# Nanobody designs against LSm3

## The starting design

The starting design was a 125-residue nanobody (VHH) modelled against the eukaryotic U6 snRNA-associated Sm-like protein LSm3. All structures and binding effects here were predicted from computer-generated interfaces, and none was measured.

Target: MVDNVDPQQTTNTIEEPLDLFRLSLDEQIYVKMRNDRELRGRLHAYDQHLNIILGNVEETIYKSTKRNIPMLFVQGDGVVLVALH

Starting binder: QVQLQESGGGLVQAGGSLRLSCAASGRSISNMLMGWFRKAPGKEREFVAAIGASGGRTYYADSVKGRFAFSRDNAKNTVYLQMNSLKPEDTAVYYCVAQPLLRLLRRLSSEPDYWGQGTQVTVSS

The two are predicted to dock like this:
Amino acid sequence: MVDNVDPQQTTNTIEEPLDLFRLSLDEQIYVKMRNDRELRGRLHAYDQHLNIILGNVEETIYKSTKRNIPMLFVQGDGVVLVALH
Amino acid sequence: QVQLQESGGGLVQAGGSLRLSCAASGRSISNMLMGWFRKAPGKEREFVAAIGASGGRTYYADSVKGRFAFSRDNAKNTVYLQMNSLKPEDTAVYYCVAQPLLRLLRRLSSEPDYWGQGTQVTVSS
């Protein structure tokens, strides 16, 4: 085991880890969940634990089941990735 | 995959201005965070600026705030860094970067996914 220090270095990264989320407020984002759920919605809010609130959400289960959710709290523990959409 | 190509660097006197461009190809940048980093001789790479996917939000390193302005033109698949009131300490190779991911698994994305080749900016006294 060579290196288990902080994953962030200011030389190759955005200065604060949460700046990516701040820059993406009100943008359309994609969230992949651990259980084959995909969420597409507008980033309304986030916190320091990377829990997020999405608005105008389209939820898709991988077999094309879809539903629309006006506002959704997404617990960060269940998230595999978050990307701009 | 996206390829990023910077242009607009050069030699300029202190107090002058330059505008850097970064043209993207292979993929649209309209759904990516974009940024600029710079590397000066004898120093580590440092963050300069970032811009949200729609261009509505920007963030600047303290050393350049008020002097640099970051913009994007998603229709042209290009971003720009307007650099004003340049100082000798702004001398560096400037890299355009793109980042579609905000988070992978339990960690925030810590390094931009895509990097340009860089353009040299030299500010003389």

Numbering runs sequentially along each chain and follows no antibody scheme.

The binder's CDR3 ran alongside a target strand, with Pro100, Leu102, Arg103 and Leu105 forming backbone hydrogen bonds to the target's Leu84, Val82 and Val80. The binder's Leu33 and Leu102 lay against a greasy helix face spanning the target's Leu20, Phe21 and Leu23. In CDR2, Ser54 hydrogen-bonded to the target's Glu27 and Arg57 formed a salt bridge with its Asp26. Framework residues Phe37 and Phe47 met the target's loop at Thr13 and Ile14.

Each design was made from, and compared with, the best one so far, called the baseline.

## Design 1: N31W+A53S+L101T

N31W+A53S+L101T ranked lower. The binder's Asn31 and Ala53 had rested against the target's Leu84, while Leu101 had only grazed the strand. The variant could not be placed reliably. Added bulk at 31 or added polarity at 53 and 101 may have disturbed this nonpolar region.

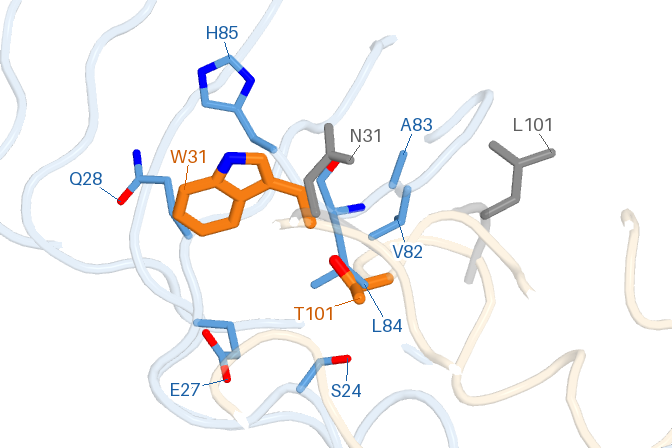
N31W and L101T overlaid on the earlier pose near the target's Val82, Leu84 and His85, with old side chains gray, new ones orange and target residues blue. Dashes in these pictures mark polar contacts in a single prediction; the discussion ignores those that don't recur across predictions.

## Design 2: N31L+L102E+L105E+S110Y

The swaps N31L+L102E+L105E+S110Y were predicted to be harmful. The binder's Leu102 had nestled among the target's Leu20, Phe21 and Val82, and Leu105 against Val80. No dependable binding mode emerged. Burying a carboxylate at 102 was a plausible cost, though no swap was tested separately.

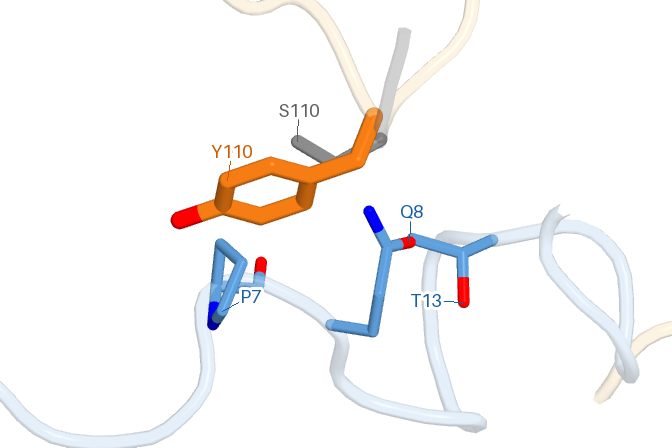
S110Y overlaid on the earlier pose near the target's Pro7, Gln8 and Thr13.

## Design 3: R103Y

R103Y was predicted to be advantageous. In a shifted pose, the binder's Tyr103 kept arginine's contacts with the target's Phe21, Leu50, Val79 and Val82 and added Val80. An aromatic ring probably suited this hydrophobic patch better than a charge, even though a hydrogen bond to the target's Gly76 backbone and some packing by the binder's Leu108 were lost. This became the baseline.

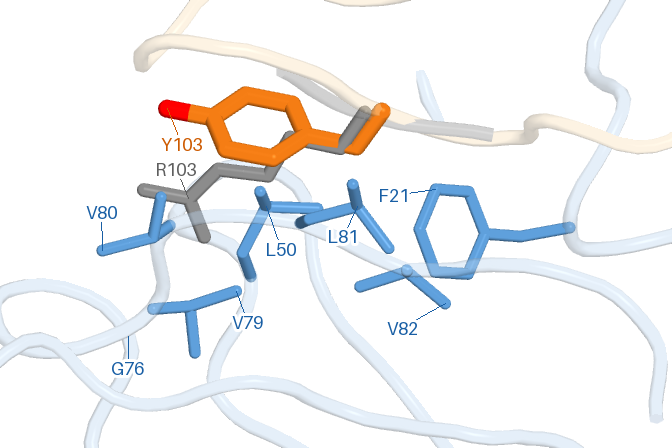
R103Y among the target's Phe21, Leu50, Gly76, Val79, Val80 and Val82.

## Design 4: N31T+Y59T+L102F

N31T+Y59T+L102F ranked worse. The binder's Thr31 and Phe102 both lost the target's Leu84, although Phe102 reached Ala83 and Thr59 met Leu23. The binder's Tyr103 also left the target's Phe21, hinting that the larger ring next door had crowded the site.

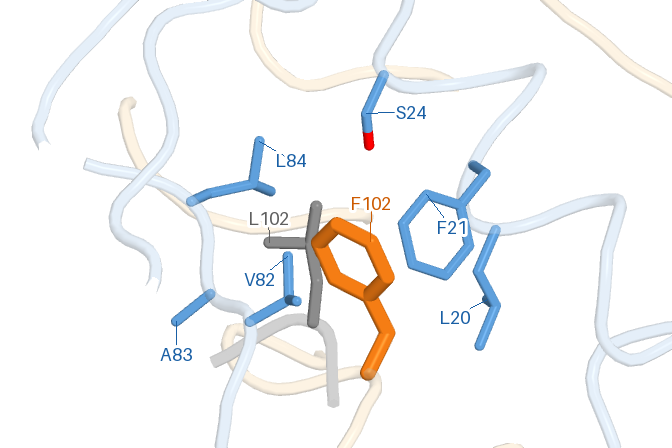
L102F beside the target's Leu20, Phe21, Val82, Ala83 and Leu84.

## Design 5: L33A+L102Y+Y103F+L105I

L33A+L102Y+Y103F+L105I was predicted to be severely damaging, and its docking was uncertain. Alanine probably could not span the target's Leu20, Leu23 and Leu84 as the binder's Leu33 had, while tyrosine brought bulk and a hydroxyl to the greasy site at 102.

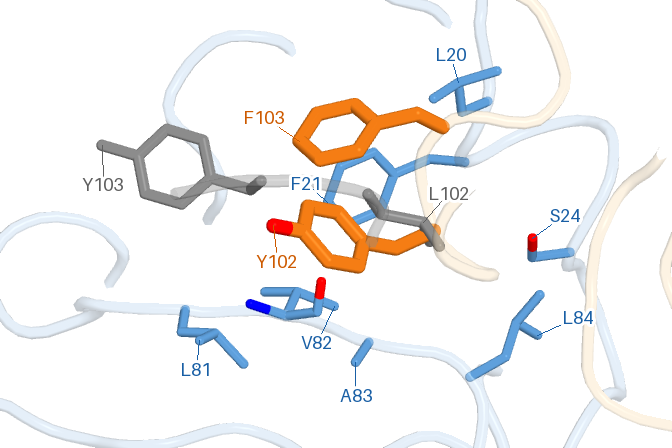
L102Y and Y103F overlaid on the earlier pose near the target's Leu20, Phe21 and Val82.

## Design 6: N31D+Y59F

N31D+Y59F was expected to reduce affinity. The binder's Asp31 stayed against the target's Leu84 and His85, and Phe59, like the tyrosine before it, only skimmed the surface. The contacts did not explain the decline, though a new charge beside a leucine may have been unfavorable.

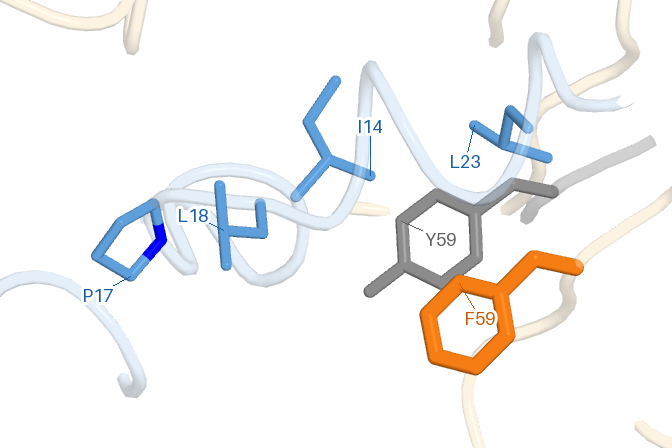
Y59F near the target's Ile14, Pro17, Leu18 and Leu23.

## Design 7: A53P+P100Q+L104K+E111S

With A53P+P100Q+L104K+E111S, the design ranked higher. The binder's Pro53 kept the target's Leu84 and added Glu27, and Gln100 preserved the backbone bond to Leu84. Lys104 made less contact with the target's Leu81 than leucine had, and position 111 stayed clear. Proline may have stiffened CDR2, but the credit could not be divided. All four swaps entered the baseline.

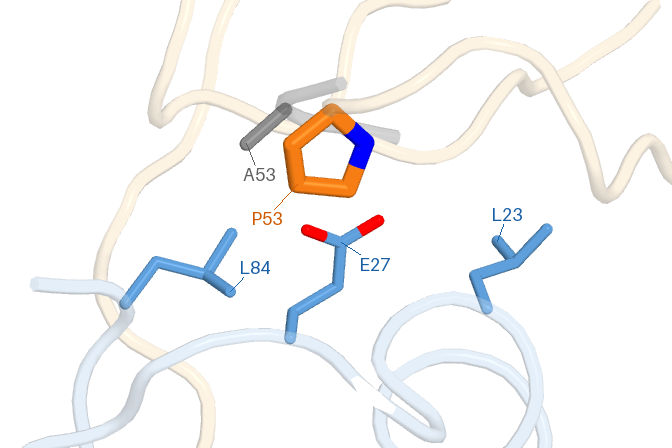
A53P beside the target's Leu23, Glu27 and Leu84.

## Design 8: Q100D+Y103R

Q100D+Y103R ranked far lower, without a trustworthy pose. It undid the favorable tyrosine swap and put an acid where the binder's backbone had paired with the target's Leu84. Either charge could have been costly along this hydrophobic strand.

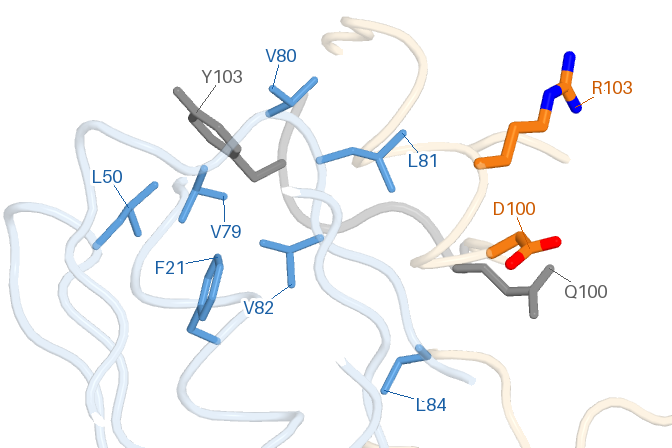
Y103R and Q100D overlaid on the earlier pose near the target's Phe21, Leu50, Val82 and Leu84.

## Design 9: Q99I

Q99I was predicted to be tolerated, ranking about level with the baseline. The binder's Ile99 settled against the target's Ile14 and Leu20, which glutamine had only brushed, while Leu105 lost its packing with the target's Val80. The extra contact brought no clear benefit, and the swap was not retained.

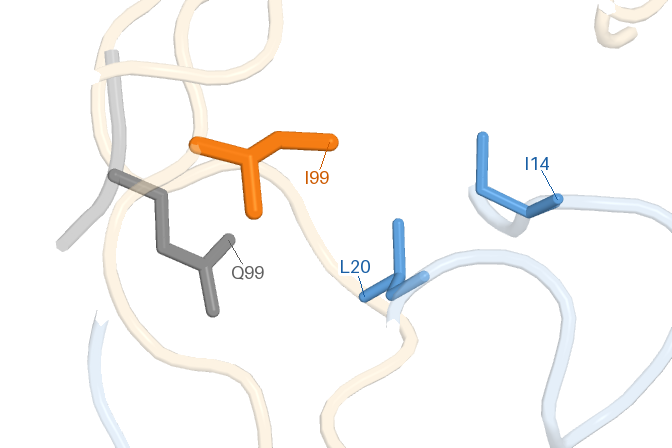
Q99I beside the target's Ile14 and Leu20.

## Design 10: L33M+P53A+S54T+Y103F

The combination L33M+P53A+S54T+Y103F was predicted to be damaging. The binder's Thr54 kept the hydrogen bonds to the target's Glu27, and Phe103 reproduced tyrosine's contacts. However, Met33 lost the target's Leu23 and Leu102 lost the target's Leu84, so looser hydrophobic packing was a possible cause.

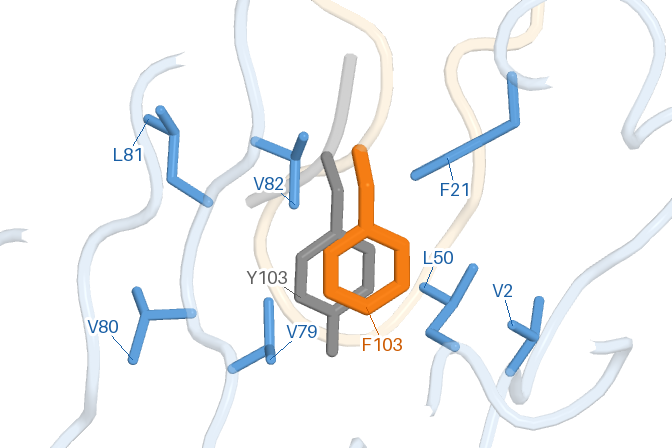
Y103F among the target's Phe21, Leu50, Val79, Val80 and Val82.

## Design 11: R57E+L101H

R57E+L101H was expected to reduce affinity sharply, and the model found no convincing placement. The binder's Arg57 had lain along the target's Leu23 and Leu25 and paired with Asp26, which glutamate would probably repel. His101 also replaced a leucine that had touched the target's Leu81, so charge reversal was not the only suspect.

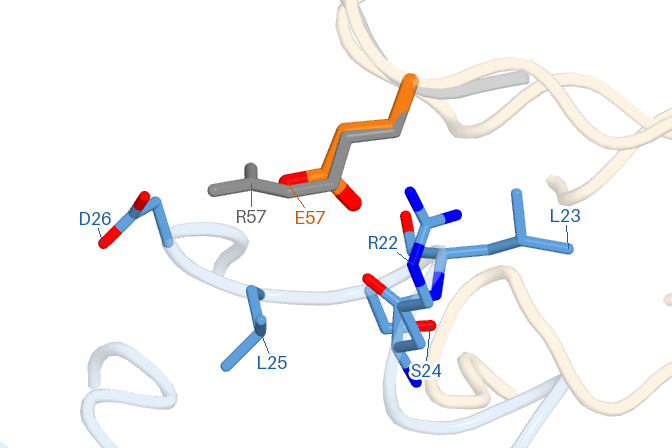
R57E overlaid on the earlier pose near the target's Leu23, Leu25 and Asp26.

## Design 12: L102Y

On its own, L102Y ranked far worse. The binder's Leu102 had fitted between the target's helix (Leu20, Phe21) and strand (Val82 to Leu84), and with tyrosine the complex could not be modelled reliably. The site seemed to need a side chain both compact and nonpolar.

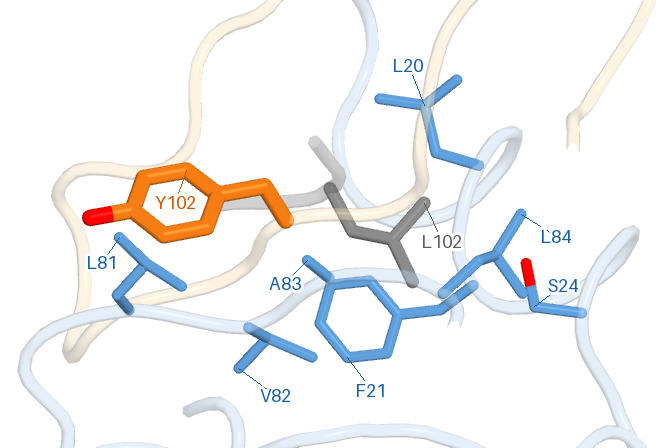
L102Y overlaid on the earlier pose among the target's Leu20, Phe21, Val82 and Leu84.

## Design 13: T58P+L102K

T58P+L102K was predicted to be very harmful and again left the binding mode unresolved. The binder's Thr58 had been peripheral, near the target's Arg22 and Leu23. Lysine would have carried a charge into the hydrophobic site at 102, though proline might also have distorted CDR2.

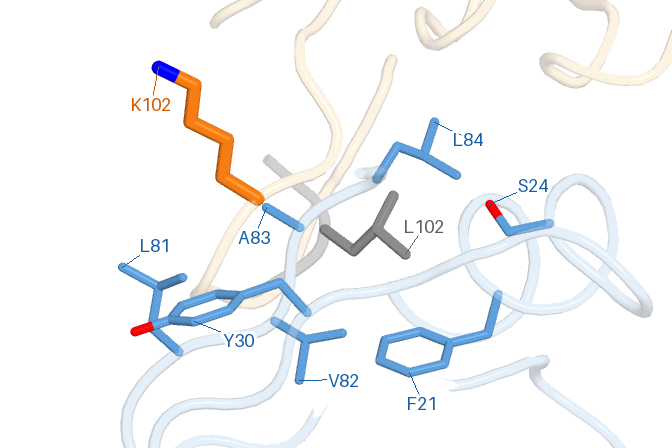
L102K overlaid on the earlier pose near the target's Phe21, Val82 and Leu84.

## Design 14: P53A+Q99G+Y103R+S109A

P53A+Q99G+Y103R+S109A ranked much lower. The binder moved, and its Arg103 hydrogen-bonded to the backbones of the target's Leu50 and Gly76 but gave up Val80. The binder's Ala53 lost the target's Glu27, and Phe37 lost Ile14. The new hydrogen bonds apparently could not offset the lost packing or the flexibility of Gly99.

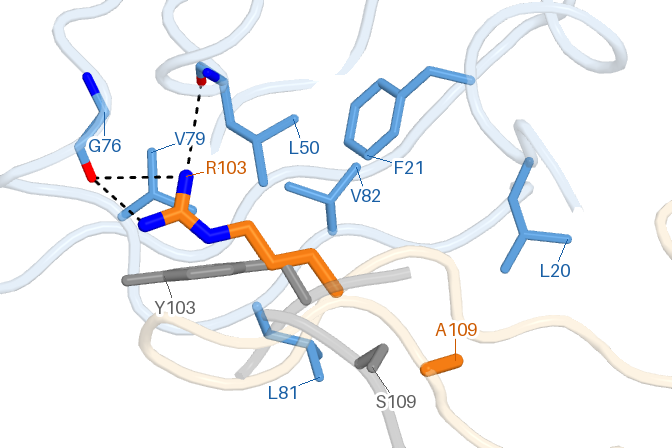
Y103R and S109A near the target's Leu20, Phe21, Leu50 and Gly76.

## Design 15: G56R+L105E+P112V

G56R+L105E+P112V was expected to enhance affinity. The binder's Glu105 kept leucine's backbone bond and packing with the target's Val80 and added a salt bridge to Arg34. Neither Arg56 nor Val112 held a lasting contact in this model. The charge pair was the likeliest explanation, though it was not isolated, and it suggested that Design 2 had suffered from its other swaps. This became the baseline.

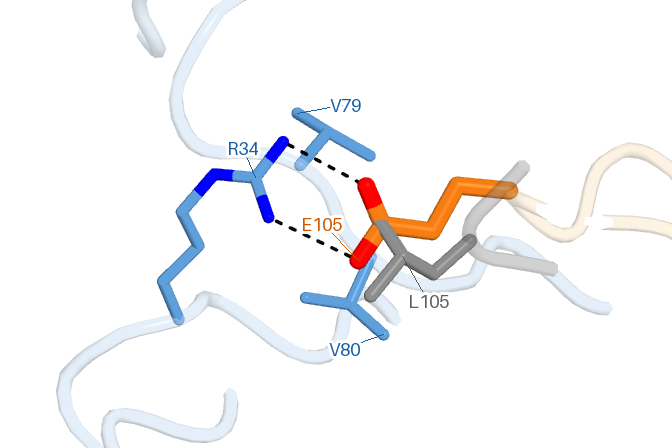
L105E beside the target's Arg34, Val79 and Val80, with the old binder overlaid on the new pose.

## Design 16: M32L+L33F+P53V+R107H

M32L+L33F+P53V+R107H was predicted to be highly damaging, with no credible docking. The binder's Met32 and Arg107 had contributed little contact, whereas Leu33 and Pro53 had both leaned on the target's Leu84. Phenylalanine at 33 may have overfilled that space, or valine at 53 may have reshaped CDR2.

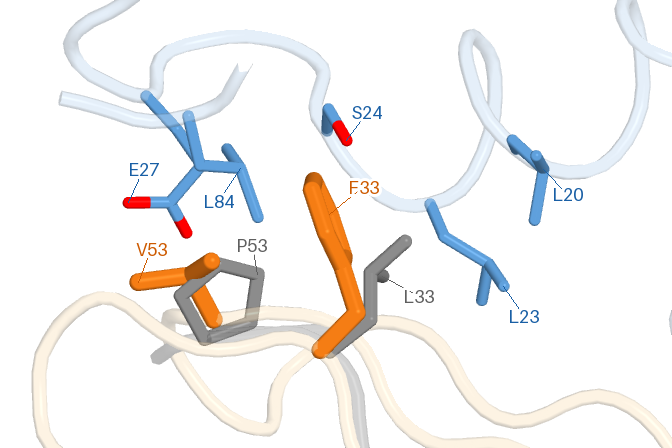
L33F and P53V overlaid on the earlier pose near the target's Leu20, Leu23, Glu27 and Leu84.

## Design 17: L33I+Q99I

L33I+Q99I was predicted to be helpful. The binder's Ile33 kept the target's Leu20, Leu23 and Leu84, Ile99 engaged Ile14 and Leu20, and Tyr103 gained the target's Pro17. Because Q99I alone had been neutral on an earlier baseline, the gain may have come from Ile33 or from both isoleucines fitting around Leu20. Both were carried forward.

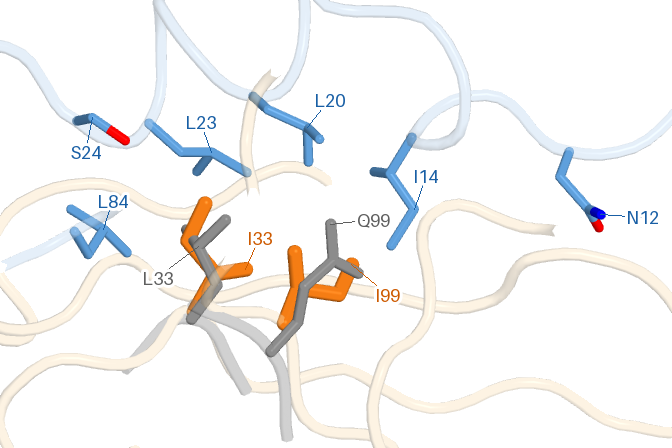
L33I and Q99I near the target's Ile14, Leu20, Leu23 and Leu84.

## Design 18: L101P

L101P ranked far worse. The binder's residue 101 traded the target's Leu81 for Leu20 and Leu84, Ile99 lost Leu20, and Phe37 and Ala50 lost the target's Ile14. Proline restricts the backbone, and between two strand-pairing residues it may have bent CDR3 enough to loosen packing elsewhere.

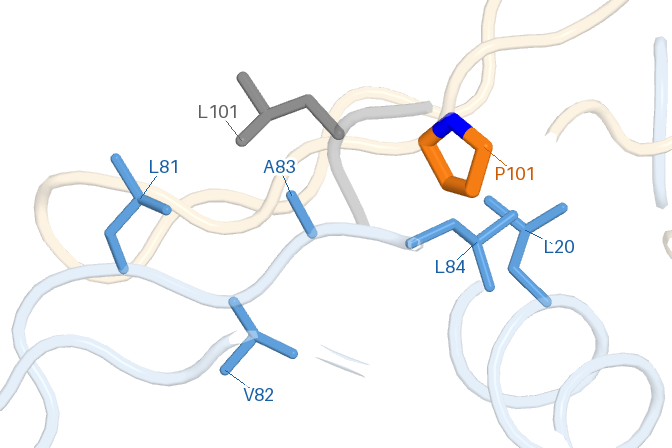
L101P near the target's Leu20, Leu81, Val82 and Leu84.

## The final design

Design 17 was the best overall and ranked far higher than the start, with a confidently predicted interface. It carried L33I+A53P+G56R+Q99I+P100Q+R103Y+L104K+L105E+E111S+P112V. In its final model, the binder's Arg56 also formed a salt bridge with the target's Glu27, albeit close to the like-charged Arg42.

Final binder: QVQLQESGGGLVQAGGSLRLSCAASGRSISNMIMGWFRKAPGKEREFVAAIGPSGRRTYYADSVKGRFAFSRDNAKNTVYLQMNSLKPEDTAVYYCVAIQLLYKERRLSSSVDYWGQGTQVTVSS

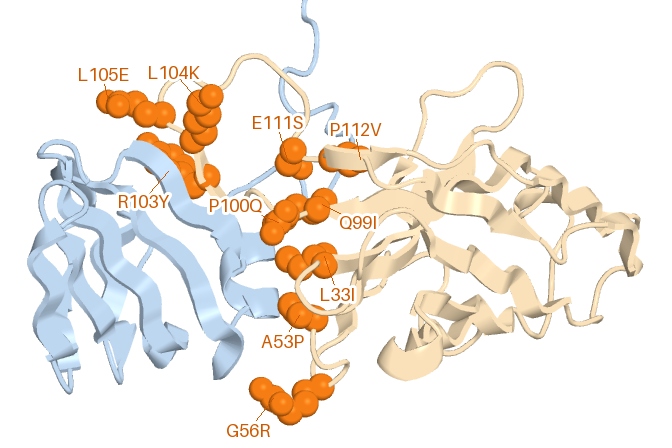
The whole final complex, with the target pale blue, the binder pale orange and side chains that differ from the start as orange spheres.

## What this target wants

The predictions favored a CDR3 whose positions 100, 102, 103 and 105 paired backbone to backbone with the target's strand from Val80 to Leu84. The clearest side-chain preferences were leucine at binder position 102, between helix and strand, and tyrosine over arginine at 103, against the target's Leu50 and Val79. Medium-sized aliphatic residues accompanied the best results at 33 and 99, around the target's Leu20, as did proline at 53.

Charges were favored at the rim, where they had partners: the binder's Glu105 with the target's Arg34, and Arg56 and Arg57 with its Glu27 and Asp26. That evidence came from combined swaps and modelled contacts.

The predictions argued directly against tyrosine at 102 and proline at 101. Less certainly, because other swaps came with them, they disfavored charge or phenylalanine at 102, an acid at 57 or 100, and a much smaller or larger side chain at 33.